Substitutions in a minibinder against a Nitrospinaceae sulfatase-modifying factor-like protein

The target is a sulfatase-modifying factor enzyme-like domain-containing protein from a Nitrospinaceae bacterium.

Target sequence: MPTHWVDGKYPEGRGLHPVTQVTWWEAWSYCMWAGKQLPTEAQWEKSARGPNGLPYPWGKEFVKGKANLGIDGDRKTAPITAYPEDVSPYKIYGLSGNVMEWTQDWYLPYPGNSRSDPRFGRELKVLRGNGFQKAGHYFLPAYRYAFTRTEANPNDFFENVGFRCASEIISGKGDL

Starting minibinder sequence: MSRKKRMNKEALRNALRSFAEAVNGGGDEESPRKELEKAFEELLSMDPSSPDYAEKVREWARKYFPKEYKEYF

A model of the two together, with the target as the first chain:
Amino acid sequence: MPTHWVDGKYPEGRGLHPVTQVTWWEAWSYCMWAGKQLPTEAQWEKSARGPNGLPYPWGKEFVKGKANLGIDGDRKTAPITAYPEDVSPYKIYGLSGNVMEWTQDWYLPYPGNSRSDPRFGRELKVLRGNGFQKAGHYFLPAYRYAFTRTEANPNDFFENVGFRCASEIISGKGDL
Amino acid sequence: MSRKKRMNKEALRNALRSFAEAVNGGGDEESPRKELEKAFEELLSMDPSSPDYAEKVREWARKYFPKEYKEYF
Repeated sequence: MPTHWVDGKYPEGRGLHPVTQVTWWEAWSYCMWAGKQLPTEAQWEKSARGPNGLPYPWGKEFVKGKANLGIDGDRKTAPITAYPEDVSPYKIYGLSGNVMEWTQDWYLPYPGNSRSDPRFGRELKVLRGNGFQKAGHYFLPAYRYAFTRTEANPNDFFENVGFRCASEIISGKGDL
Repeated sequence: MSRKKRMNKEALRNALRSFAEAVNGGGDEESPRKELEKAFEELLSMDPSSPDYAEKVREWARKYFPKEYKEYF
């Protein structure tokens, strides 16, 4: 079952590690130059949750050790192959852990959310995924489902924030 | 956190430059694709943490990707 919205791999950096410590501007321009695009938040979420809208890429329950969340050791990236169980129904790896990922979207309220939040607007970009985290937050990632949003200033860069590109499926199916 | 060493930034630049060299087809400066490649090479030479970088990406996006510019900038 191919994913139609998000590539299964990061842009290469050091071997199979994700490319991190890049601004949103770098990630966006790279994907567009490559003939792809930075995924939208919706495309990223669909890729992670699959056709049935799973709360985690691998299923309905959090399972310690399936994703690189920084719980068991070094707080650093891992090769994309190091966590084979961090895999979505569409066979896309590393969506729950390893790095948080830039999306195209501004941090805006979802439809129907009337809550006022000074972070909403065209100043912060949406990040998706949990990535490896600080030691004191091991169990907080268990509450950060595949649909959880984070945000960051597009001019910032972090060791646990990277990106991947999305591309159209060449199969000719237009509803993908 | 944001001031971390930028080894991955250098790796990104190397990957981008490598791809640019692979698609260095025409070499015709009148080609719209040649202009895009030249503009992107300018981006690769800039400090990505500079406010000038973000403005250059906005200019690049407005010129070559106007639909995405309207939606995401």

All structures and changes in binding described here are computed predictions, not measurements.

The first candidate carries Pro48→Ala and is predicted to bind less well than the starting design. Pro48 lies in a binder loop and rests against the target's Glu26. Alanine has less surface to offer and frees a backbone that proline holds rigid, either of which could matter. The variant has no reliable docked position, and the starting design remains the current lead.

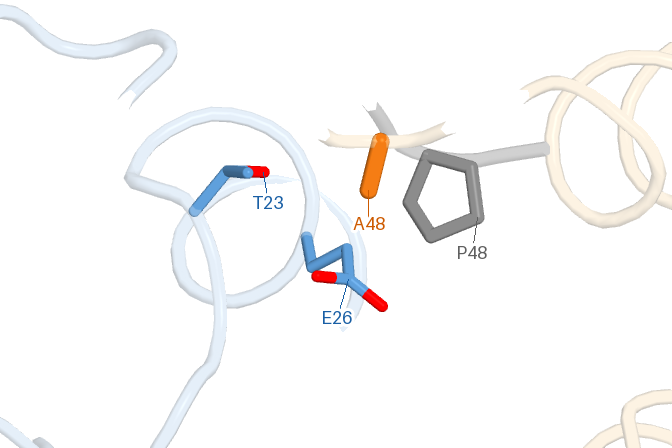
Pro48→Ala laid onto the earlier pose near target Thr23 and Glu26, with the old side chain gray, the new one orange and the target's residues blue. Here and below, any dashes link polar atoms that lie close in one sampled model; the text goes by what most predictions agree on, which may be fewer bonds.

With Lys5→Leu/Phe73→Leu, the predicted affinity falls sharply. Lys5, in the binder's opening loop, only grazes target Gln21, while the terminal Phe73 lies against target Trp24, Trp25 and Trp28. The pair removes a charge at one end of the chain and an aromatic ring at the other. No convincing complex emerges, and this candidate cannot tell us which change is responsible. Neither is kept.

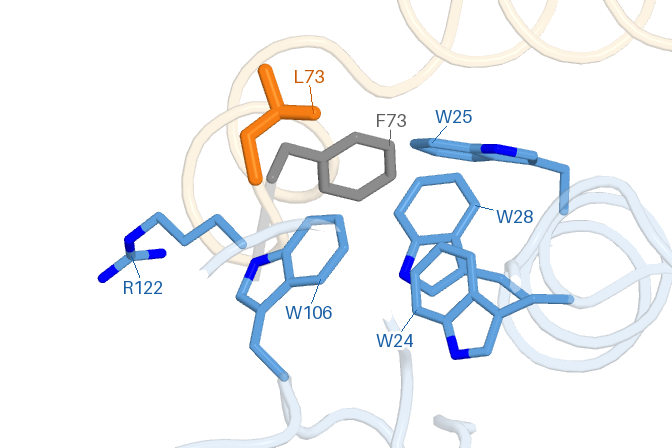
Phe73→Leu with target Trp24, Trp25, Trp28, Trp106 and Arg122.

Leu43→Lys brings a large drop in computed affinity and is discarded. Leu43, on the binder's second helix, makes only glancing contact with target Ser29, yet the lysine variant cannot be placed with confidence. So small a contact hardly explains the loss. Perhaps the leucine supports the binder's own helical packing, where a charge would be costly to bury.

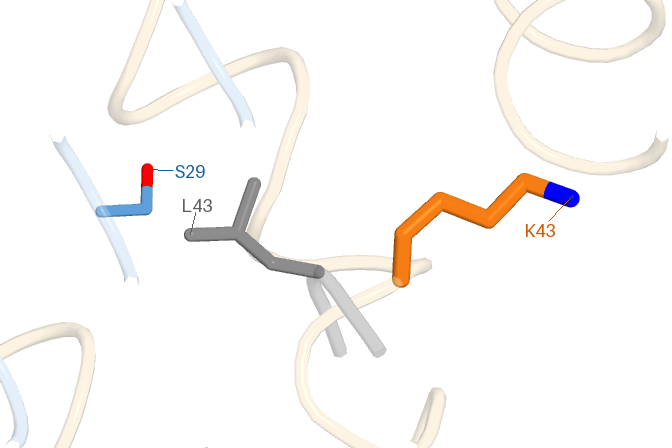
Leu43→Lys with target Ser29.

For Ala20→Ser/Trp60→Tyr, the prediction is weaker binding than the current lead, which stays in place. Ala20 on the first helix touches target Trp33, and Trp60 on the third spreads across target Trp28, Ser29, Met32 and Trp33. The variant's placement is uncertain. Adding a hydroxyl beside a tryptophan and shrinking a broad ring could each loosen this largely nonpolar patch, but their effects cannot be separated.

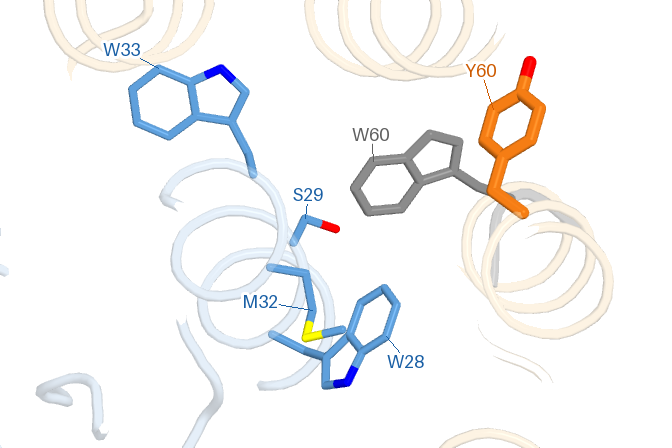
Trp60→Tyr with target Trp28, Ser29, Met32 and Trp33.

Arg6→Glu/Asn24→Lys likely makes a much poorer binder and is dropped. Arg6, in the opening loop, lies against target Phe157, whereas Asn24 on the first helix has no consistent partner on the target. Arginine suits an aromatic neighbor better than the shorter, negative glutamate does, so the charge reversal is a reasonable suspect. With two changes and no dependable pose, it stays only a suspect.

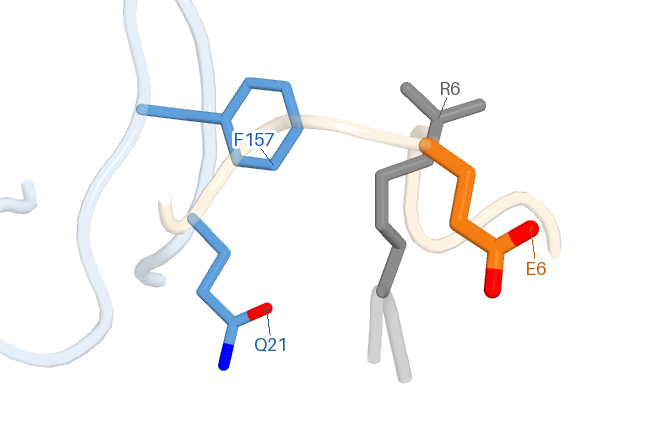
Arg6→Glu laid onto the earlier pose, with target Gln21 and Phe157.

Phe40→Gly is expected to bind far more weakly than the current lead. From the second helix, Phe40 covers Ser29, Tyr30 and Trp33 on a target helix. Glycine removes that whole side chain and also tends to destabilize helices, which probably explains why no well-defined complex is found. The phenylalanine stays.

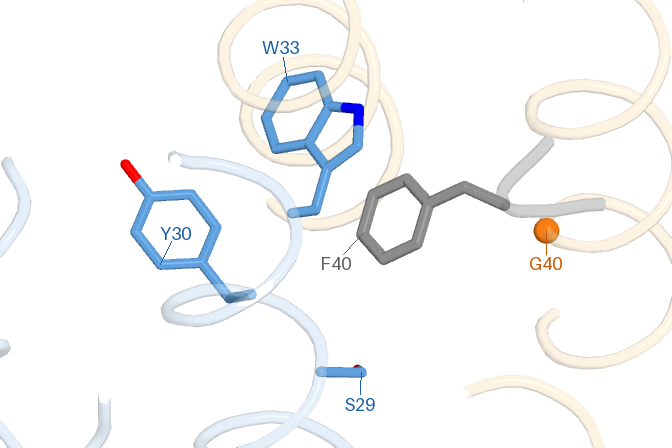
Phe40→Gly laid onto the earlier pose, with target Ser29, Tyr30 and Trp33.

The next candidate carries Phe40→Ile, and its modelled affinity drops steeply. Isoleucine keeps the position hydrophobic, but it is branched close to the backbone and has no flat face to present to target Tyr30 and Trp33. Again there is no trustworthy pose, and the change is rejected. Together with glycine, this suggests that the site needs the reach and shape of an aromatic ring.

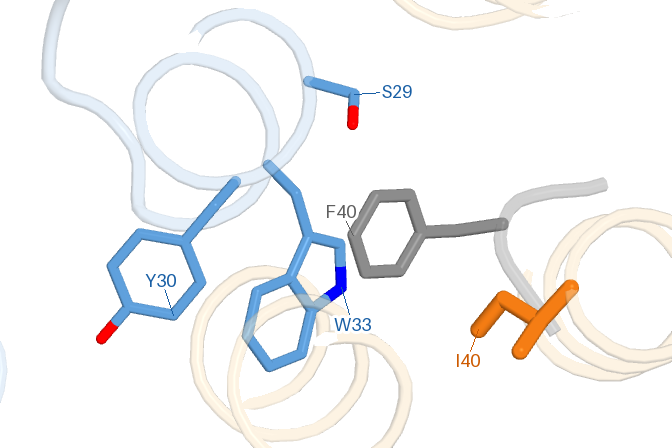
Phe40→Ile laid onto the earlier pose, with target Ser29, Tyr30 and Trp33.

With Pro48→Arg introduced, predicted binding is much weaker, so the current lead is unchanged. One might imagine arginine pairing with target Glu26, the residue that the proline touches, but the variant settles into no reliable position. Since both a small and a long, charged replacement fare badly, the likely common factor is the loss of proline's compact ring and its restraint on the loop.

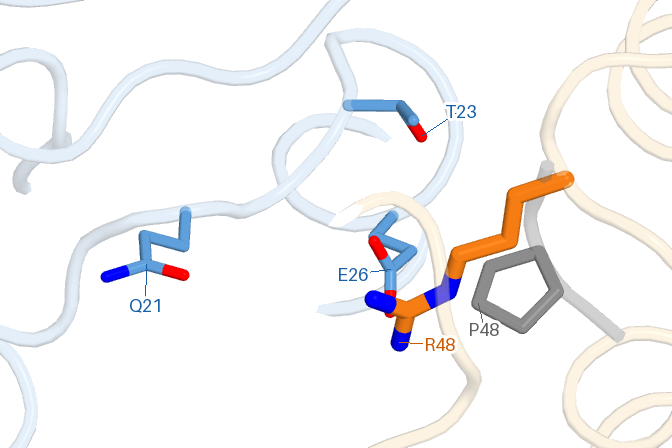
Pro48→Arg laid onto the earlier pose, with target Gln21, Thr23 and Glu26.

Met1→Gln/Leu16→Ile gives a lower computed affinity and is not retained. The binder's Met1 lies against target Phe158, and its Leu16, on the first helix, against target Tyr30 and Trp33. Glutamine makes the first contact more polar, while isoleucine reshapes the second and is less comfortable in a helix. Either could contribute, and the complex is too uncertain to say more.

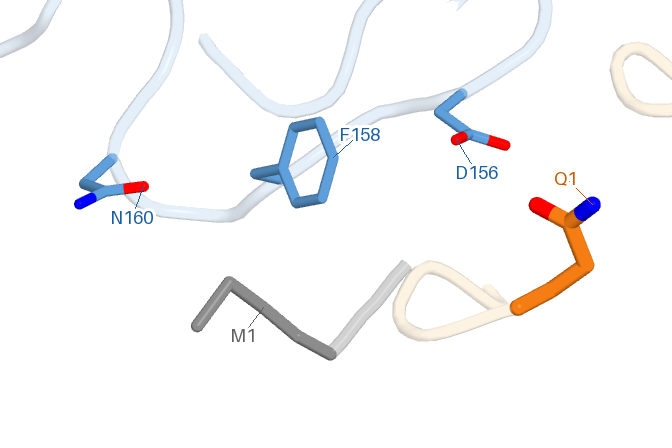
Met1→Gln laid onto the earlier pose, with target Asp156, Phe158 and Asn160.

Phe19→Tyr is predicted to bind far better and becomes the current lead. Phe19, on the first helix, lies against target Trp33, but the binder shifts in the variant and Tyr19 meets Pro18 in a target loop instead. The binder's Arg6 also gains a salt bridge to target Glu26. Aromatic rings stack well on proline, and a hydroxyl may suit this loop better than the former site. The gain probably reflects the whole rearrangement, so the contacts of later candidates start from this new seating.

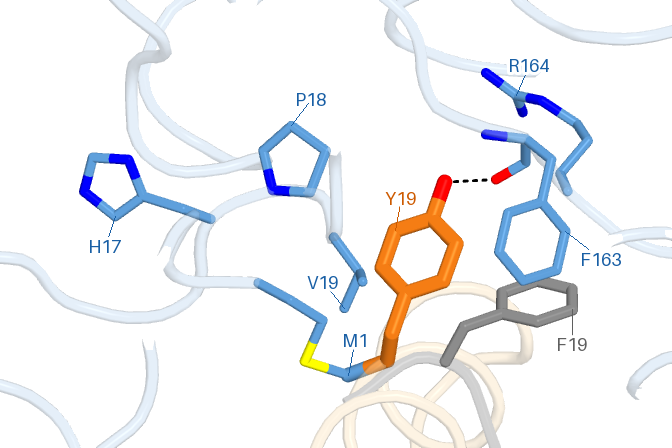
Phe19→Tyr with the old binder laid onto the new pose, showing target His17, Pro18, Val19, Phe163 and Arg164.

On this background, Leu43→Phe likely yields a much poorer binder and is set aside. Leu43 now sits firmly against target Trp25 and Glu26. A phenyl ring might seem a good partner for the tryptophan, but the variant has no credible docked position. I would infer that the space is suited to leucine and cannot readily take a wider, stiffer side chain.

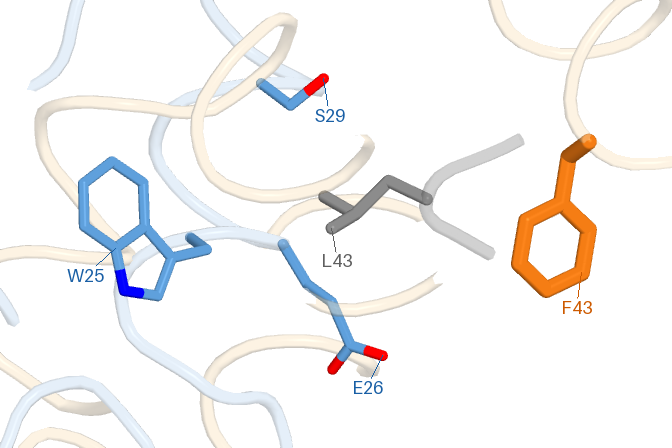
Leu43→Phe laid onto the earlier pose, with target Trp25, Glu26 and Ser29.

Val57→Arg/Phe73→Leu is expected to bind far less well than the current lead. Both Val57, on the third helix, and the terminal Phe73 touch target Trp25, so the pair alters two contacts with the same ring. Arginine puts a long, charged chain where a compact nonpolar one fits, and leucine removes an aromatic face. No firm pose results, the pair alone cannot apportion the loss, and neither change is carried forward.

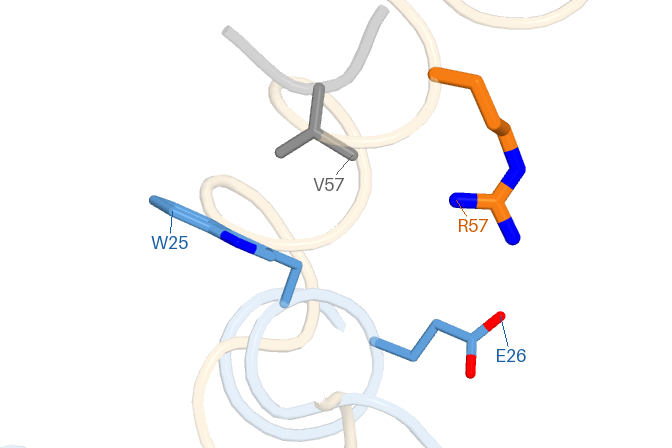
Val57→Arg laid onto the earlier pose, with target Trp25 and Glu26.

The binder next receives Arg17→Tyr, and its predicted affinity falls a long way. Arg17 on the first helix just brushes target Tyr30 and Trp33, and the tyrosine engages both more fully. However, the binder moves, and its Leu36 loses contact with target Trp33. The new ring seems to gain local packing at the expense of the wider fit, so arginine is retained.

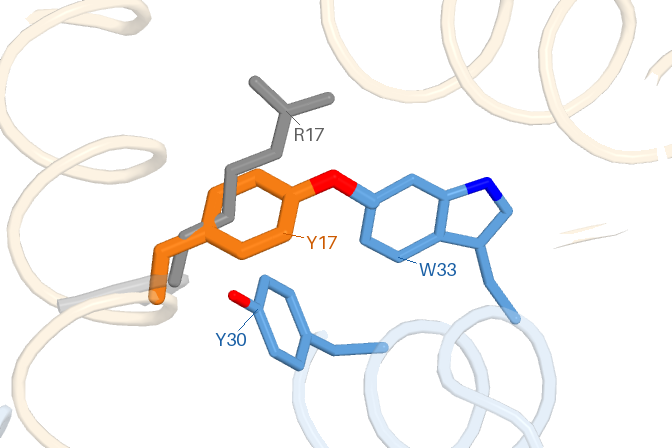
Arg17→Tyr with target Tyr30 and Trp33.

With Phe73→Leu alone, the modelled affinity rises, and this candidate becomes the current lead. In the shifted pose Phe73 reaches only target Trp25, whereas Leu73 contacts Trp24, Trp25 and Trp28. The smaller, more flexible side chain apparently nestles among these rings more easily. This points to Val57→Arg as the damaging half of the recent pair. It does not settle the case of Lys5→Leu, which was tried in the starting design, where Phe73 already touched all three tryptophans.

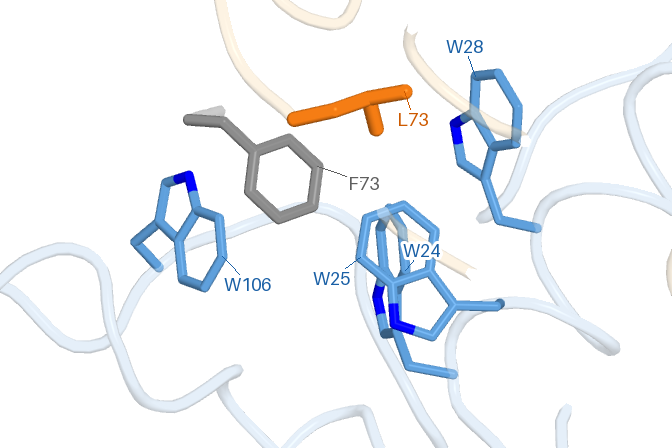
Phe73→Leu with the old binder laid onto the new pose, showing target Trp24, Trp25, Trp28 and Trp106.

Ala15→Leu costs a great deal of computed affinity and is not adopted. Ala15, on the first helix, lightly touches target Val19, which might suggest room for a larger hydrophobic group. The leucine variant, though, cannot be docked with any certainty. A plausible reading is that the small alanine lets this helix approach the target loop closely, and that extra bulk holds it away.

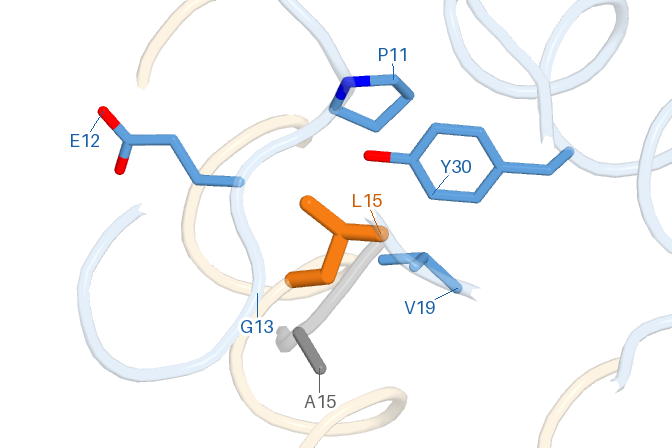
Ala15→Leu with target Pro11, Glu12, Gly13, Val19 and Tyr30.

For Leu43→Gln, the prediction is much weaker binding, and the current lead stands. Glutamine is close to leucine in size but brings a polar amide to the contact with target Trp25 and Glu26, and no stable placement is found. Lysine, phenylalanine and glutamine have now all fared badly here, suggesting that both leucine's shape and its nonpolar character matter, whether to the interface or to the binder's fold.

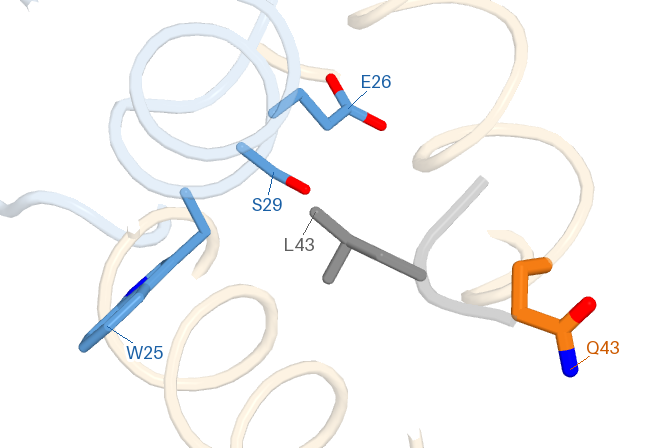
Leu43→Gln laid onto the earlier pose, with target Trp25, Glu26 and Ser29.

Ala22→Val is likely on par with the current lead and does not replace it. Ala22, on the first helix, skims target Pro11, Leu16 and Ile80, while valine sits properly against that leucine. Elsewhere, the binder's Leu44 gains contact with target Glu26, and the backbones of its Leu16 and Pro48 gain hydrogen bonds to target Tyr30 and Asn155, respectively. These additions bring no clear predicted benefit, and the contacts do not reveal why.

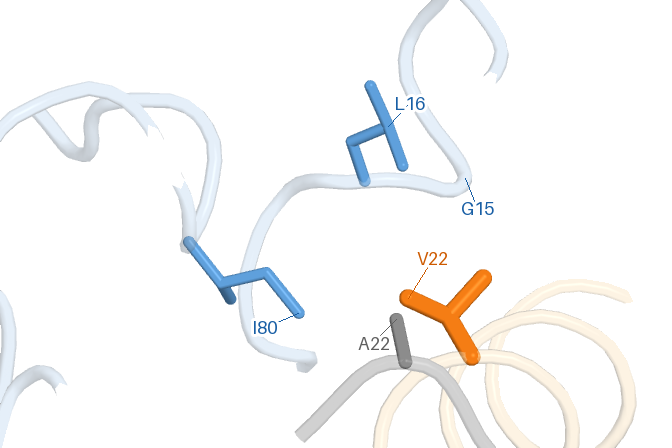
Ala22→Val with target Gly15, Leu16 and Ile80.

Ala20→His/Phe40→Tyr is expected to bind better and takes over as the current lead. Ala20 touches target Tyr30 in the shifted pose, while the longer, more polar His20 reaches target Arg164 and Cys165. Tyr40 keeps phenylalanine's contacts with target Ser29, Tyr30 and Trp33, consistent with the need for a ring there. The histidine's new contacts may help, but neither substitution is tested alone, so the credit belongs to the pair.

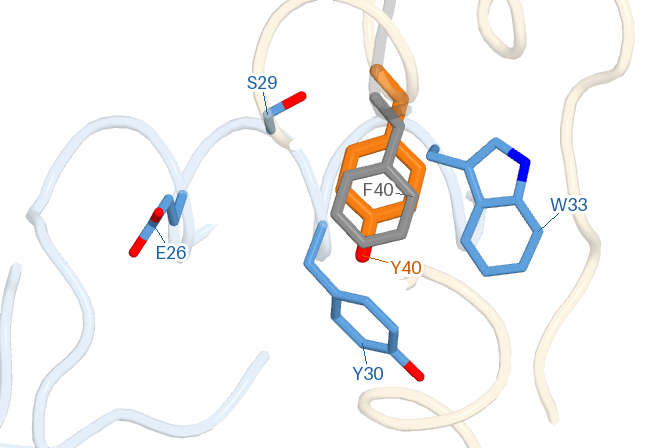
Phe40→Tyr with target Glu26, Ser29, Tyr30 and Trp33.

This last candidate is the best overall. It carries Phe19→Tyr/Ala20→His/Phe40→Tyr/Phe73→Leu, has a confidently modelled interface, and is predicted to bind far better than the starting design.

Final sequence: MSRKKRMNKEALRNALRSYHEAVNGGGDEESPRKELEKAYEELLSMDPSSPDYAEKVREWARKYFPKEYKEYL

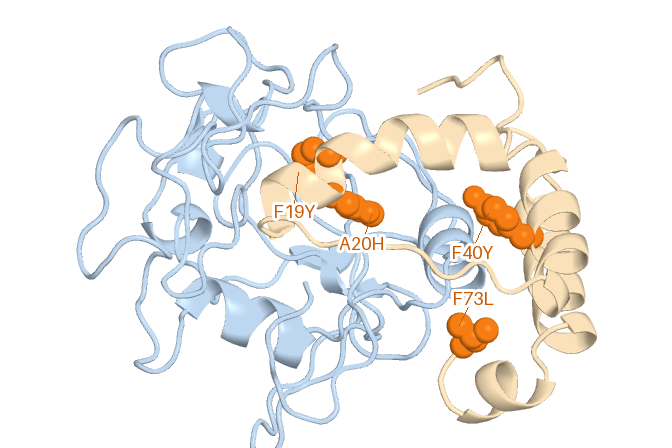
The final complex, with the target pale blue, the binder pale orange and the side chains that differ from the start as orange spheres.

The predictions favor a binder that covers the target's aromatic helix, from Trp24 to Trp33, with closely fitted, mostly nonpolar side chains. On the binder, that means an aromatic ring at position 40 against target Ser29, Tyr30 and Trp33, leucine at 43 and compact valine at 57 against target Trp25, and leucine at 73 among the target's tryptophans. The binder's Leu16 and Trp60 also pack on this helix, though they were changed only in pairs. Along the neighboring target loops, the favored binder residues are tyrosine at 19 against His17 and Pro18, a small alanine at 15, proline at 48 beside Thr23 and Phe157, and histidine at 20 against Arg164 and Cys165, this last supported only together with Tyr40. In the final model, salt bridges from binder Arg3 to target Glu26 and from binder Asp28 to target Lys36 supplement the packing, though neither was tested directly.

The predictions argue against removing the ring at binder position 40 or the proline at 48, against polar or bulkier residues at 43, and against arginine at 57. They also discourage leucine at 15 and tyrosine at 17, where a light contact might be mistaken for an opening. On this target, extra contacts appear to help only when the rest of the binder stays well seated.